Editing a minibinder against a chagasin domain protein

The target is the proteinase inhibitor I42 chagasin domain-containing protein from an Acidobacteriota bacterium.

Target sequence: MTSLSPTAPSNTLAPQATGTTTPTTTVAPAPTHAVGPDVPAGLTPATRTIAGSVGPLASYPAPCYVGLYACERYRFTLQREGAVEVTLSWQGGPRAMLIQLYRAGAGLVHEDVAPRDGAPTITFRRTGLEPMEYELRVVNWEPDTTHAFTMTLTTWQ

Starting binder: MSVNAAYDPERDQLYVEVDNEDGDTRITGLIIRDEDDPDAEFNVPIPPDQISVIPVEVDFEDAERLEVTVFYEDDSRTVDIPVTEMPPR

Folding the sequences together gives this model.
Amino acid sequence: MTSLSPTAPSNTLAPQATGTTTPTTTVAPAPTHAVGPDVPAGLTPATRTIAGSVGPLASYPAPCYVGLYACERYRFTLQREGAVEVTLSWQGGPRAMLIQLYRAGAGLVHEDVAPRDGAPTITFRRTGLEPMEYELRVVNWEPDTTHAFTMTLTTWQ
Amino acid sequence: MSVNAAYDPERDQLYVEVDNEDGDTRITGLIIRDEDDPDAEFNVPIPPDQISVIPVEVDFEDAERLEVTVFYEDDSRTVDIPVTEMPPR
């Protein structure tokens, strides 16, 4: 609901009398299920989008998942207690990739997989994260293939 | 240095991953122990900034956590880590 300029029909894109005729009809209800806890108010978001691929295991000097799979690793740092939301989408079947979040040099915080009958995408959110360095691992769950992916990383702190 | 443990139910195999990240010296070996099992010792040289993934053939059945002592030439570090189960494909 950007400003209601009184001039010619700058409609509006959104108002009281008009608040109901947005172009987005209610053909499907918005999902009410969040992908994690709500982010506390007052934190500042920052978003990055990463496009890449994970190749076959043989293309890497060492595995990074259970001795059997390759991954690409991405680090980010929270300077204060904060939150993260990650969306990962890829080419291939829903079980071609999975994602992990580690505390850098420490243990696993989150691991997620797409449902077998779902789309090849994962979204998750974590809040209450300690201020430290984290590592996302984008895992190629098919050791003989290459899968392209796009990942959106949003942090709040 | 980071240490992670994962169980692959499809292979019935436990793996311990040791990453000598930011290490100043080579890791020379490790001891893996669980409350109910004998210690498993490994002589595994891991140079700085390299990873080794060790298949653990000792029966650590039902272990939910492991204590791993990692040895450097003149020092050691002990960590207590969970065993995570690999999700089914």

All structures and binding changes here are computed predictions, not experimental observations.

Round 1: is E21W+R89Q expected to increase the binder's affinity for the target? Prediction: no, a large decrease is expected. In the starting design, the binder's loop residue E21 forms a salt bridge with target R75, while its terminal R89 pairs with target E142 and rests against W141. The edits remove both charges, and no reliable bound structure emerges. Either could be responsible.

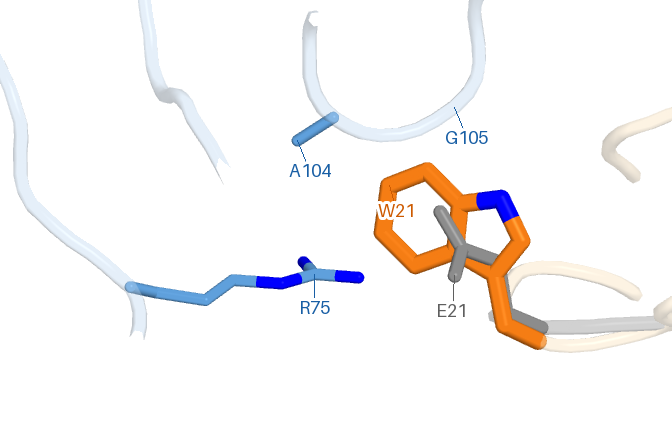
E21W, laid onto the earlier pose near target R75, A104 and G105, with the old side chain gray, the new one orange and target residues blue. These views use one predicted model apiece and draw its polar contacts as dashes; the text goes by what most predictions agree on, which may be fewer bonds.

Round 2: would R11Q+E21F hurt how the binder sticks to the target? Prediction: yes, badly. The binder's R11, in a loop, originally leans on target L68. Glutamine is shorter, and phenylalanine at 21 cannot make the salt bridge to target R75. The complex is again too uncertain to interpret, so the two effects cannot be separated.

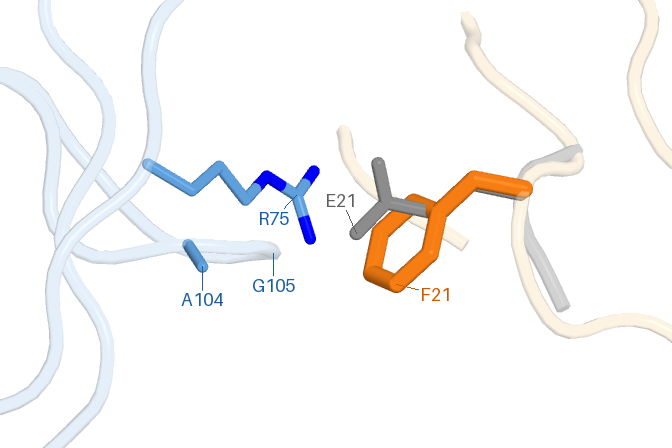
E21F, laid onto the earlier pose near target R75, A104 and G105.

Round 3: would you keep N4F or drop it? Prediction: keep it; binding improves. On the binder's first strand, N4 touches target Y102, whereas F4 nestles against Y65, V66 and L108. An aromatic ring probably suits these greasy neighbors better than a small amide does. The binder shifts, gaining a hydrogen bond from its E17 to the backbone of target V66 and losing the salt bridge from its D19 to target R73. N4F becomes the current lead.

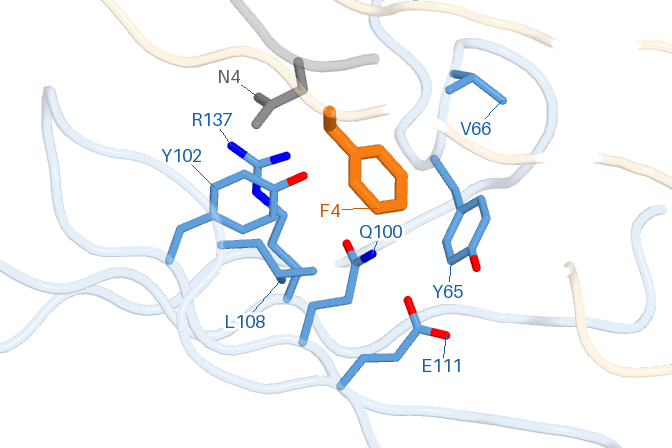
N4F among target Y65, V66, Y102 and L108.

Round 4: is P88Q expected to raise affinity? Prediction: no, a steep drop is expected. Position 88, in the binder's tail, makes a backbone hydrogen bond to target R95 with either residue. The losses lie elsewhere: binder F4, E21 and M86 let go of target Y65, G105 and Y69, respectively. Proline's rigidity may help hold the tail, and with it the binder, in place.

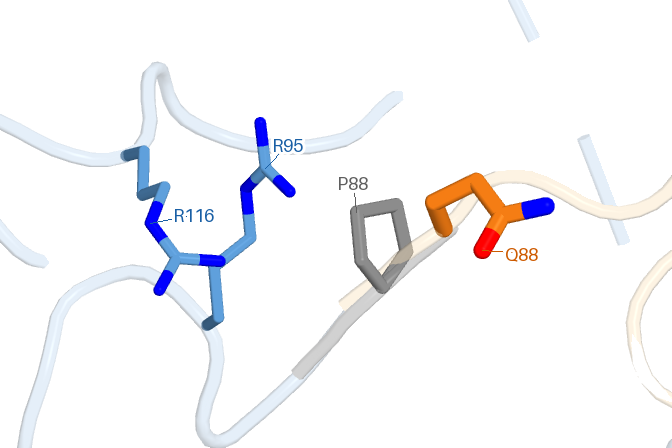
P88Q beside target R95 and R116.

Round 5: would A6P+E17R hurt binding? Prediction: yes, severely. The binder's A6, on the first strand, grazes target Y65 and V66, and E17, on the second, hydrogen bonds to the V66 backbone. The variant has no dependable pose. Proline could disrupt the strand, and arginine would bring a positive charge near target R137, but neither edit is tested alone.

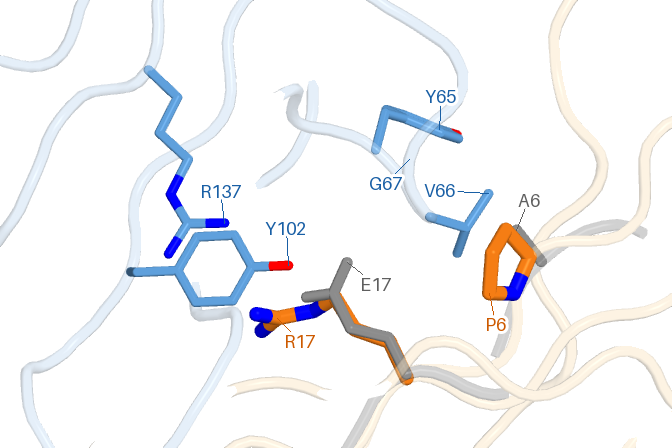
A6P+E17R, laid onto the earlier pose near target Y65, V66, Y102 and R137.

Round 6: keep F4Y or drop it? Prediction: drop it; binding suffers. The binder's Y4 still contacts target V66 and L108, adds Y102 and hydrogen bonds to E111, but it leaves Y65. As the pose shifts, binder M86 loses target Y69 and W141, and binder P87 loses target L98. The new hydrogen bond apparently does not make up for the lost packing.

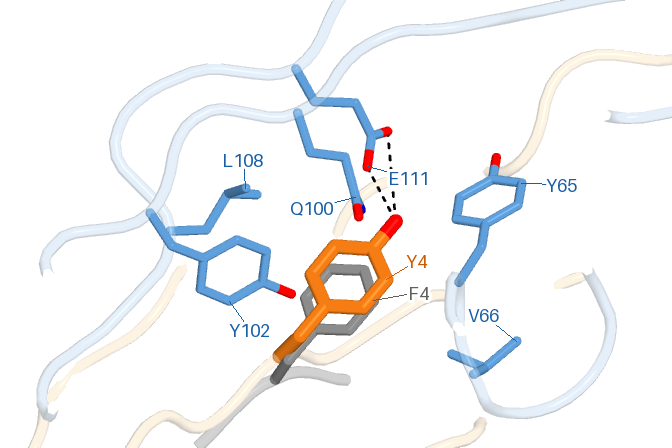
F4Y among target Y65, V66, Y102, L108 and E111.

Round 7: is E21F+S52A expected to increase affinity? Prediction: yes, an increase is expected. Binder position 21 gives up its salt bridge to target R75 and its contacts with A104 and G105, and the new ring lies against R75 instead. Position 52, on the fifth strand, makes no lasting contact either way. Elsewhere, binder V3 gains a backbone hydrogen bond with target A106, F4 reaches target Y102, and D19 recovers its salt bridge to target R73.

E21F is the likelier contributor, though it is not isolated here. Its different showing in round 2 could reflect R11Q or the absence of F4. Both edits join the current lead.

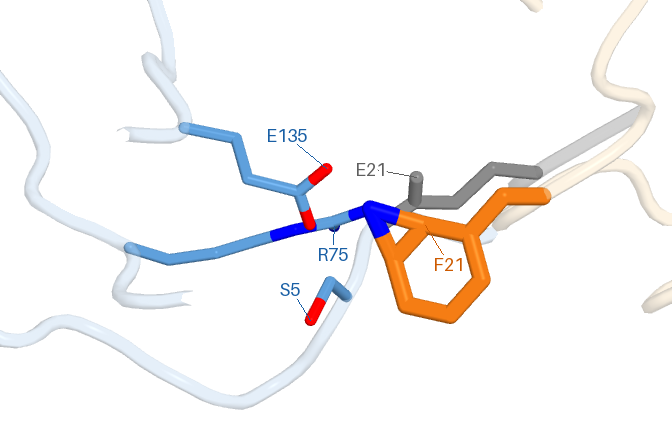
E21F near target R75 and E135, with the old binder laid onto the new pose.

Round 8: would A6S+E85A weaken the binder's hold? Prediction: yes, greatly. In the current lead, A6 sits against target V66, and the tail residue E85 only brushes target Y65. Serine puts a polar group beside a hydrophobic contact, which may be costly. With two edits and no trustworthy pose, the cause stays open.

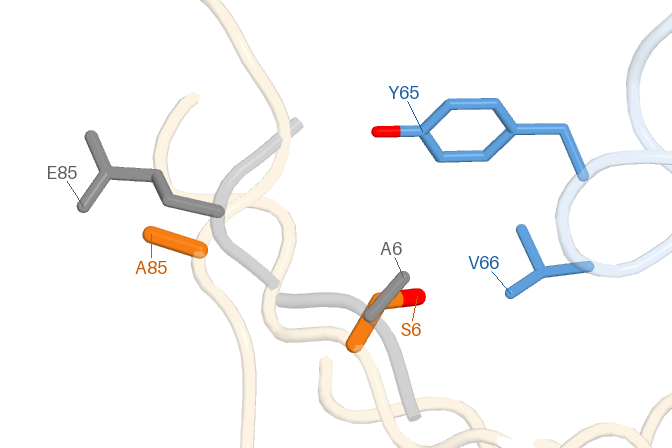
A6S+E85A near target Y65 and V66.

Round 9: would you keep T25E? Prediction: drop it; binding weakens. This binder loop position has no steady contact with the target before or after. Nearby, however, binder D22 gains a salt bridge to target R75 while F21 loses its contact there. The added charge may rearrange the loop, trading the ring's packing for a less useful ion pair.

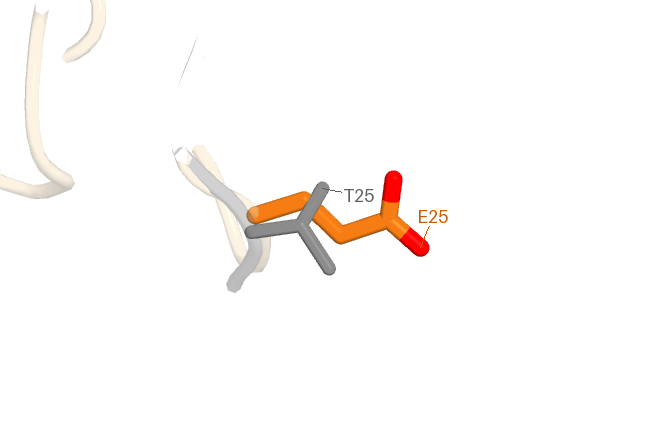
T25E, with the old binder laid onto the new pose and no target residue close enough to draw.

Round 10: is M1A+A6G expected to boost affinity? Prediction: no, a large decrease is expected. The binder's M1 shares a backbone hydrogen bond with target G105, which A1 hardly reaches, and G6 loses alanine's contact with target V66. The pose moves, and despite new contacts, including a salt bridge from binder R89 to target E142, binder E17 and F21 stop packing against target V66 and R75. Glycine may loosen the first strand, but either edit could contribute.

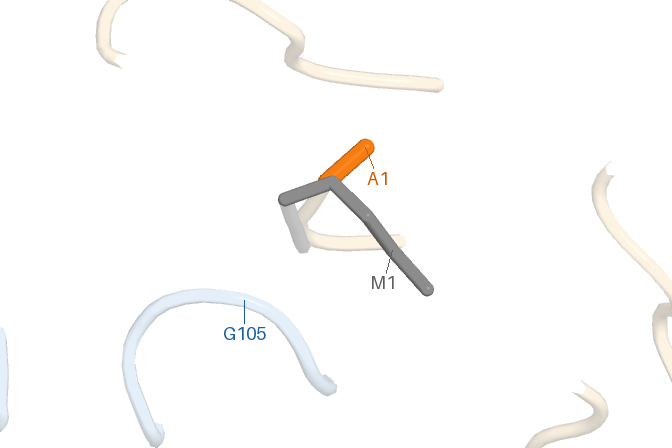
M1A beside target G105, with the old binder laid onto the new pose.

Round 11: would S2T hurt binding? Prediction: no, it should actually help. At the start of the binder's first strand, S2 only skims the target, while T2 settles against Y102, A106 and G107. Threonine adds a methyl group and favors strand geometry, both plausible reasons for the closer fit. S2T is carried forward.

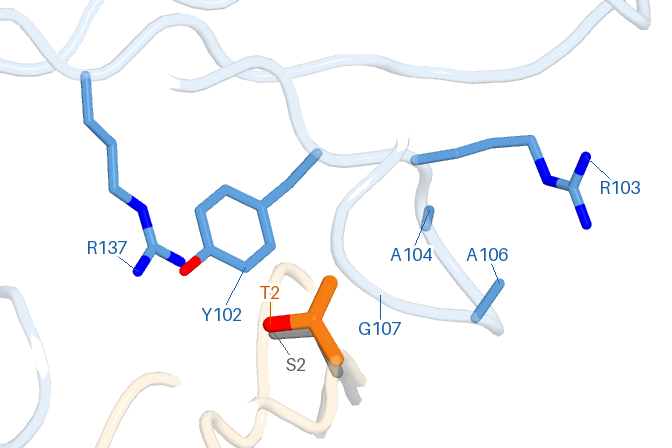
S2T beside target Y102, A106 and G107.

Round 12: keep Q50E+V53S or drop it? Prediction: keep it; binding gets stronger. Both positions lie on the binder's fifth strand, where 50 stays clear of the target. S53 retains valine's contact with target V66 and adds a hydrogen bond to the backbone of G67, while binder E17 gains one to the backbone of target Y65. A small hydroxyl seems well suited to this loop's exposed backbone, although a contribution from Q50E cannot be excluded. Both enter the current lead.

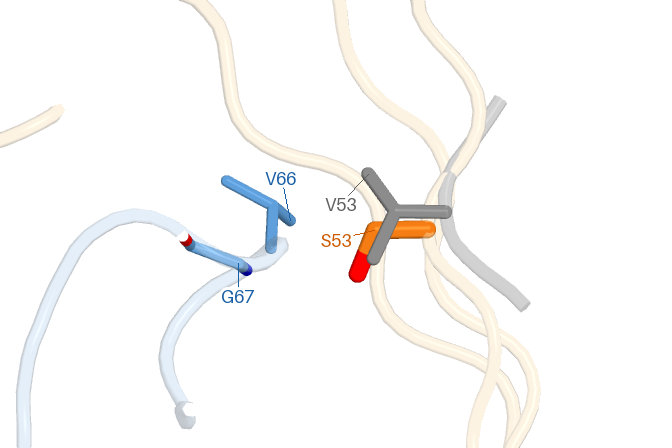
V53S next to target V66 and G67.

Round 13: is F4D expected to increase affinity? Prediction: no, it should fall sharply. The binder's F4 now contacts target Y65, V66, Y102 and L108. Aspartate keeps only Y102, to which it hydrogen bonds. Binder E17 also loses its bond to target Y65, and binder P87 loses its contact with target L98 and its backbone bond to W141. A short, charged side chain probably leaves this hydrophobic patch unfilled.

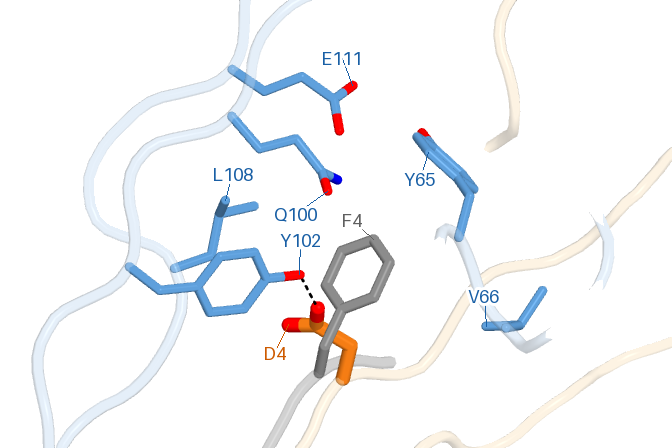
F4D among target Y65, V66, Y102 and L108.

Round 14: would F4D+D8A hurt how the binder sticks? Prediction: yes, by a wide margin. The binder again loses its ring at position 4, along with a first-strand aspartate that has no stable target contact. No convincing complex results. Since F4D alone is already predicted to be very damaging, this says little about D8A.

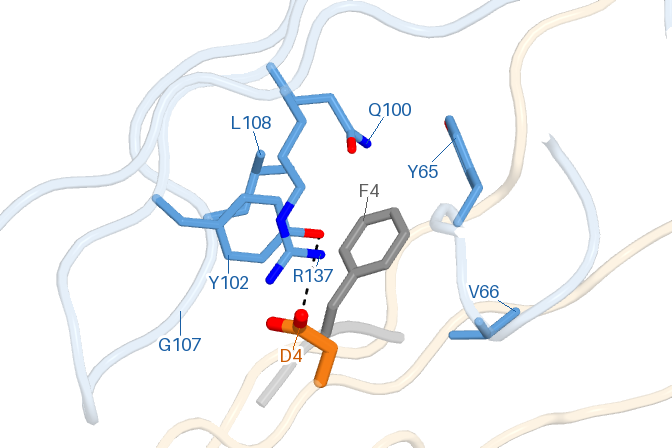
F4D with target Y65, V66, Y102 and L108.

Round 15: keep F21E or drop it? Prediction: drop it; binding suffers heavily. The binder's F21 rests on target R75, A104 and E133. The restored glutamate makes only glancing contact and does not regain its old salt bridge. Binder M1 and V3 also lose their backbone bonds to target G105 and A106. This reversal isolates the value of F21 in the current lead, probably because a neutral ring can cover R75 without being repelled by target E133 and E135.

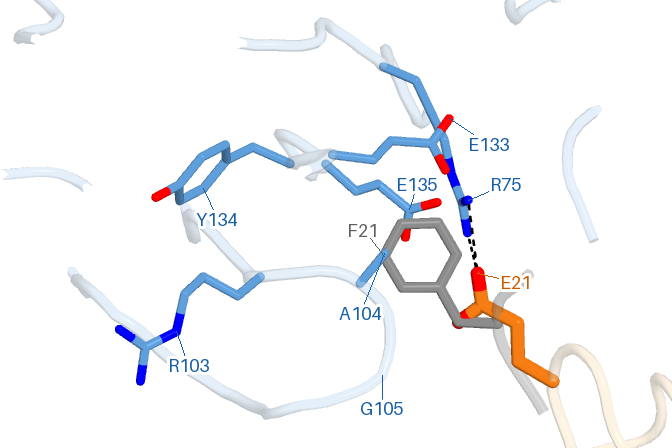
F21E near target R75, A104, E133 and E135.

Round 16: is F4D+A6V expected to improve affinity? Prediction: no, a large decrease is expected. On the binder's first strand, V6 presses against target Y65 and V66, which A6 only grazes. But D4 again holds only target Y102, and binder T2, E17 and P87 lose contacts with target G107, Y65 and L98. Extra packing at 6 does not appear to replace the ring at 4.

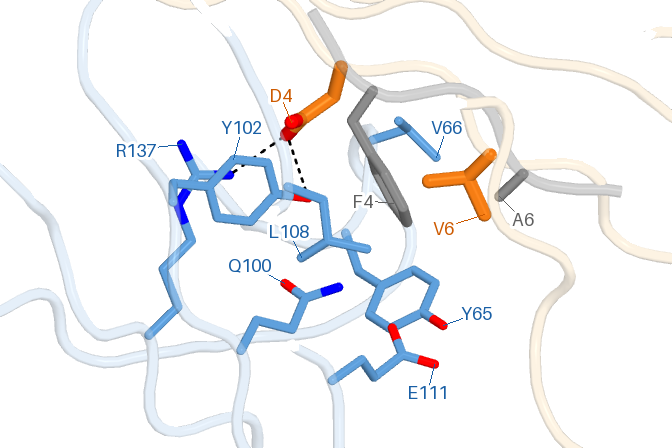
F4D+A6V near target Y65, V66, Y102 and L108.

The best design overall comes from round 12 and carries S2T+N4F+E21F+Q50E+S52A+V53S. It is predicted to bind far better than the starting binder, with a confidently modelled interface.

Final binder: MTVFAAYDPERDQLYVEVDNFDGDTRITGLIIRDEDDPDAEFNVPIPPDEIASIPVEVDFEDAERLEVTVFYEDDSRTVDIPVTEMPPR

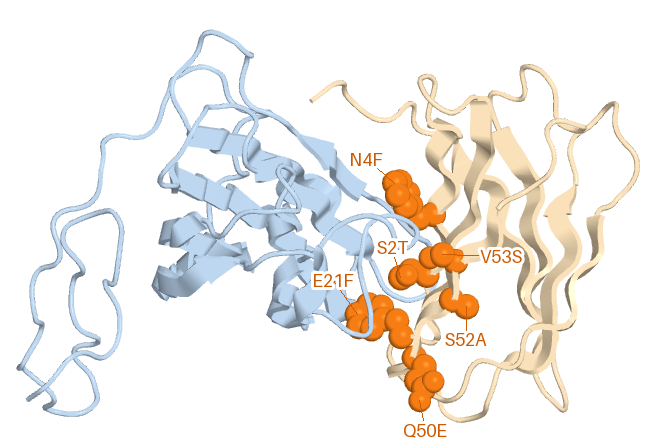
The final complex, with the target pale blue, the binder pale orange and the side chains that differ from the start as orange spheres.

For this target, the predictions favor phenylalanine at two binder positions: 4, against target Y65, V66, Y102 and L108, and 21, against target R75, A104 and E133. They favor threonine at 2, beside the backbone bonds that binder M1 and V3 make with target G105 and A106. Serine at 53 also looks useful for reaching the backbone of target G67, though it is only tested alongside Q50E.

The modelled interface also draws on the binder's acidic E17 and D19, which pair with target R137 and, for D19, R73. The binder's tail, from M86 to R89, lies along target W141 and its neighbors, and does better with proline at 88.

The predictions argue against aspartate, asparagine or tyrosine at binder position 4, glutamate at 21 or 25, and glutamine at 88. Alanine is the cautious choice at 6, although every replacement there comes with a second edit. Above all, they disfavor gaining a hydrogen bond or salt bridge at the expense of the packing around the two rings and the tail.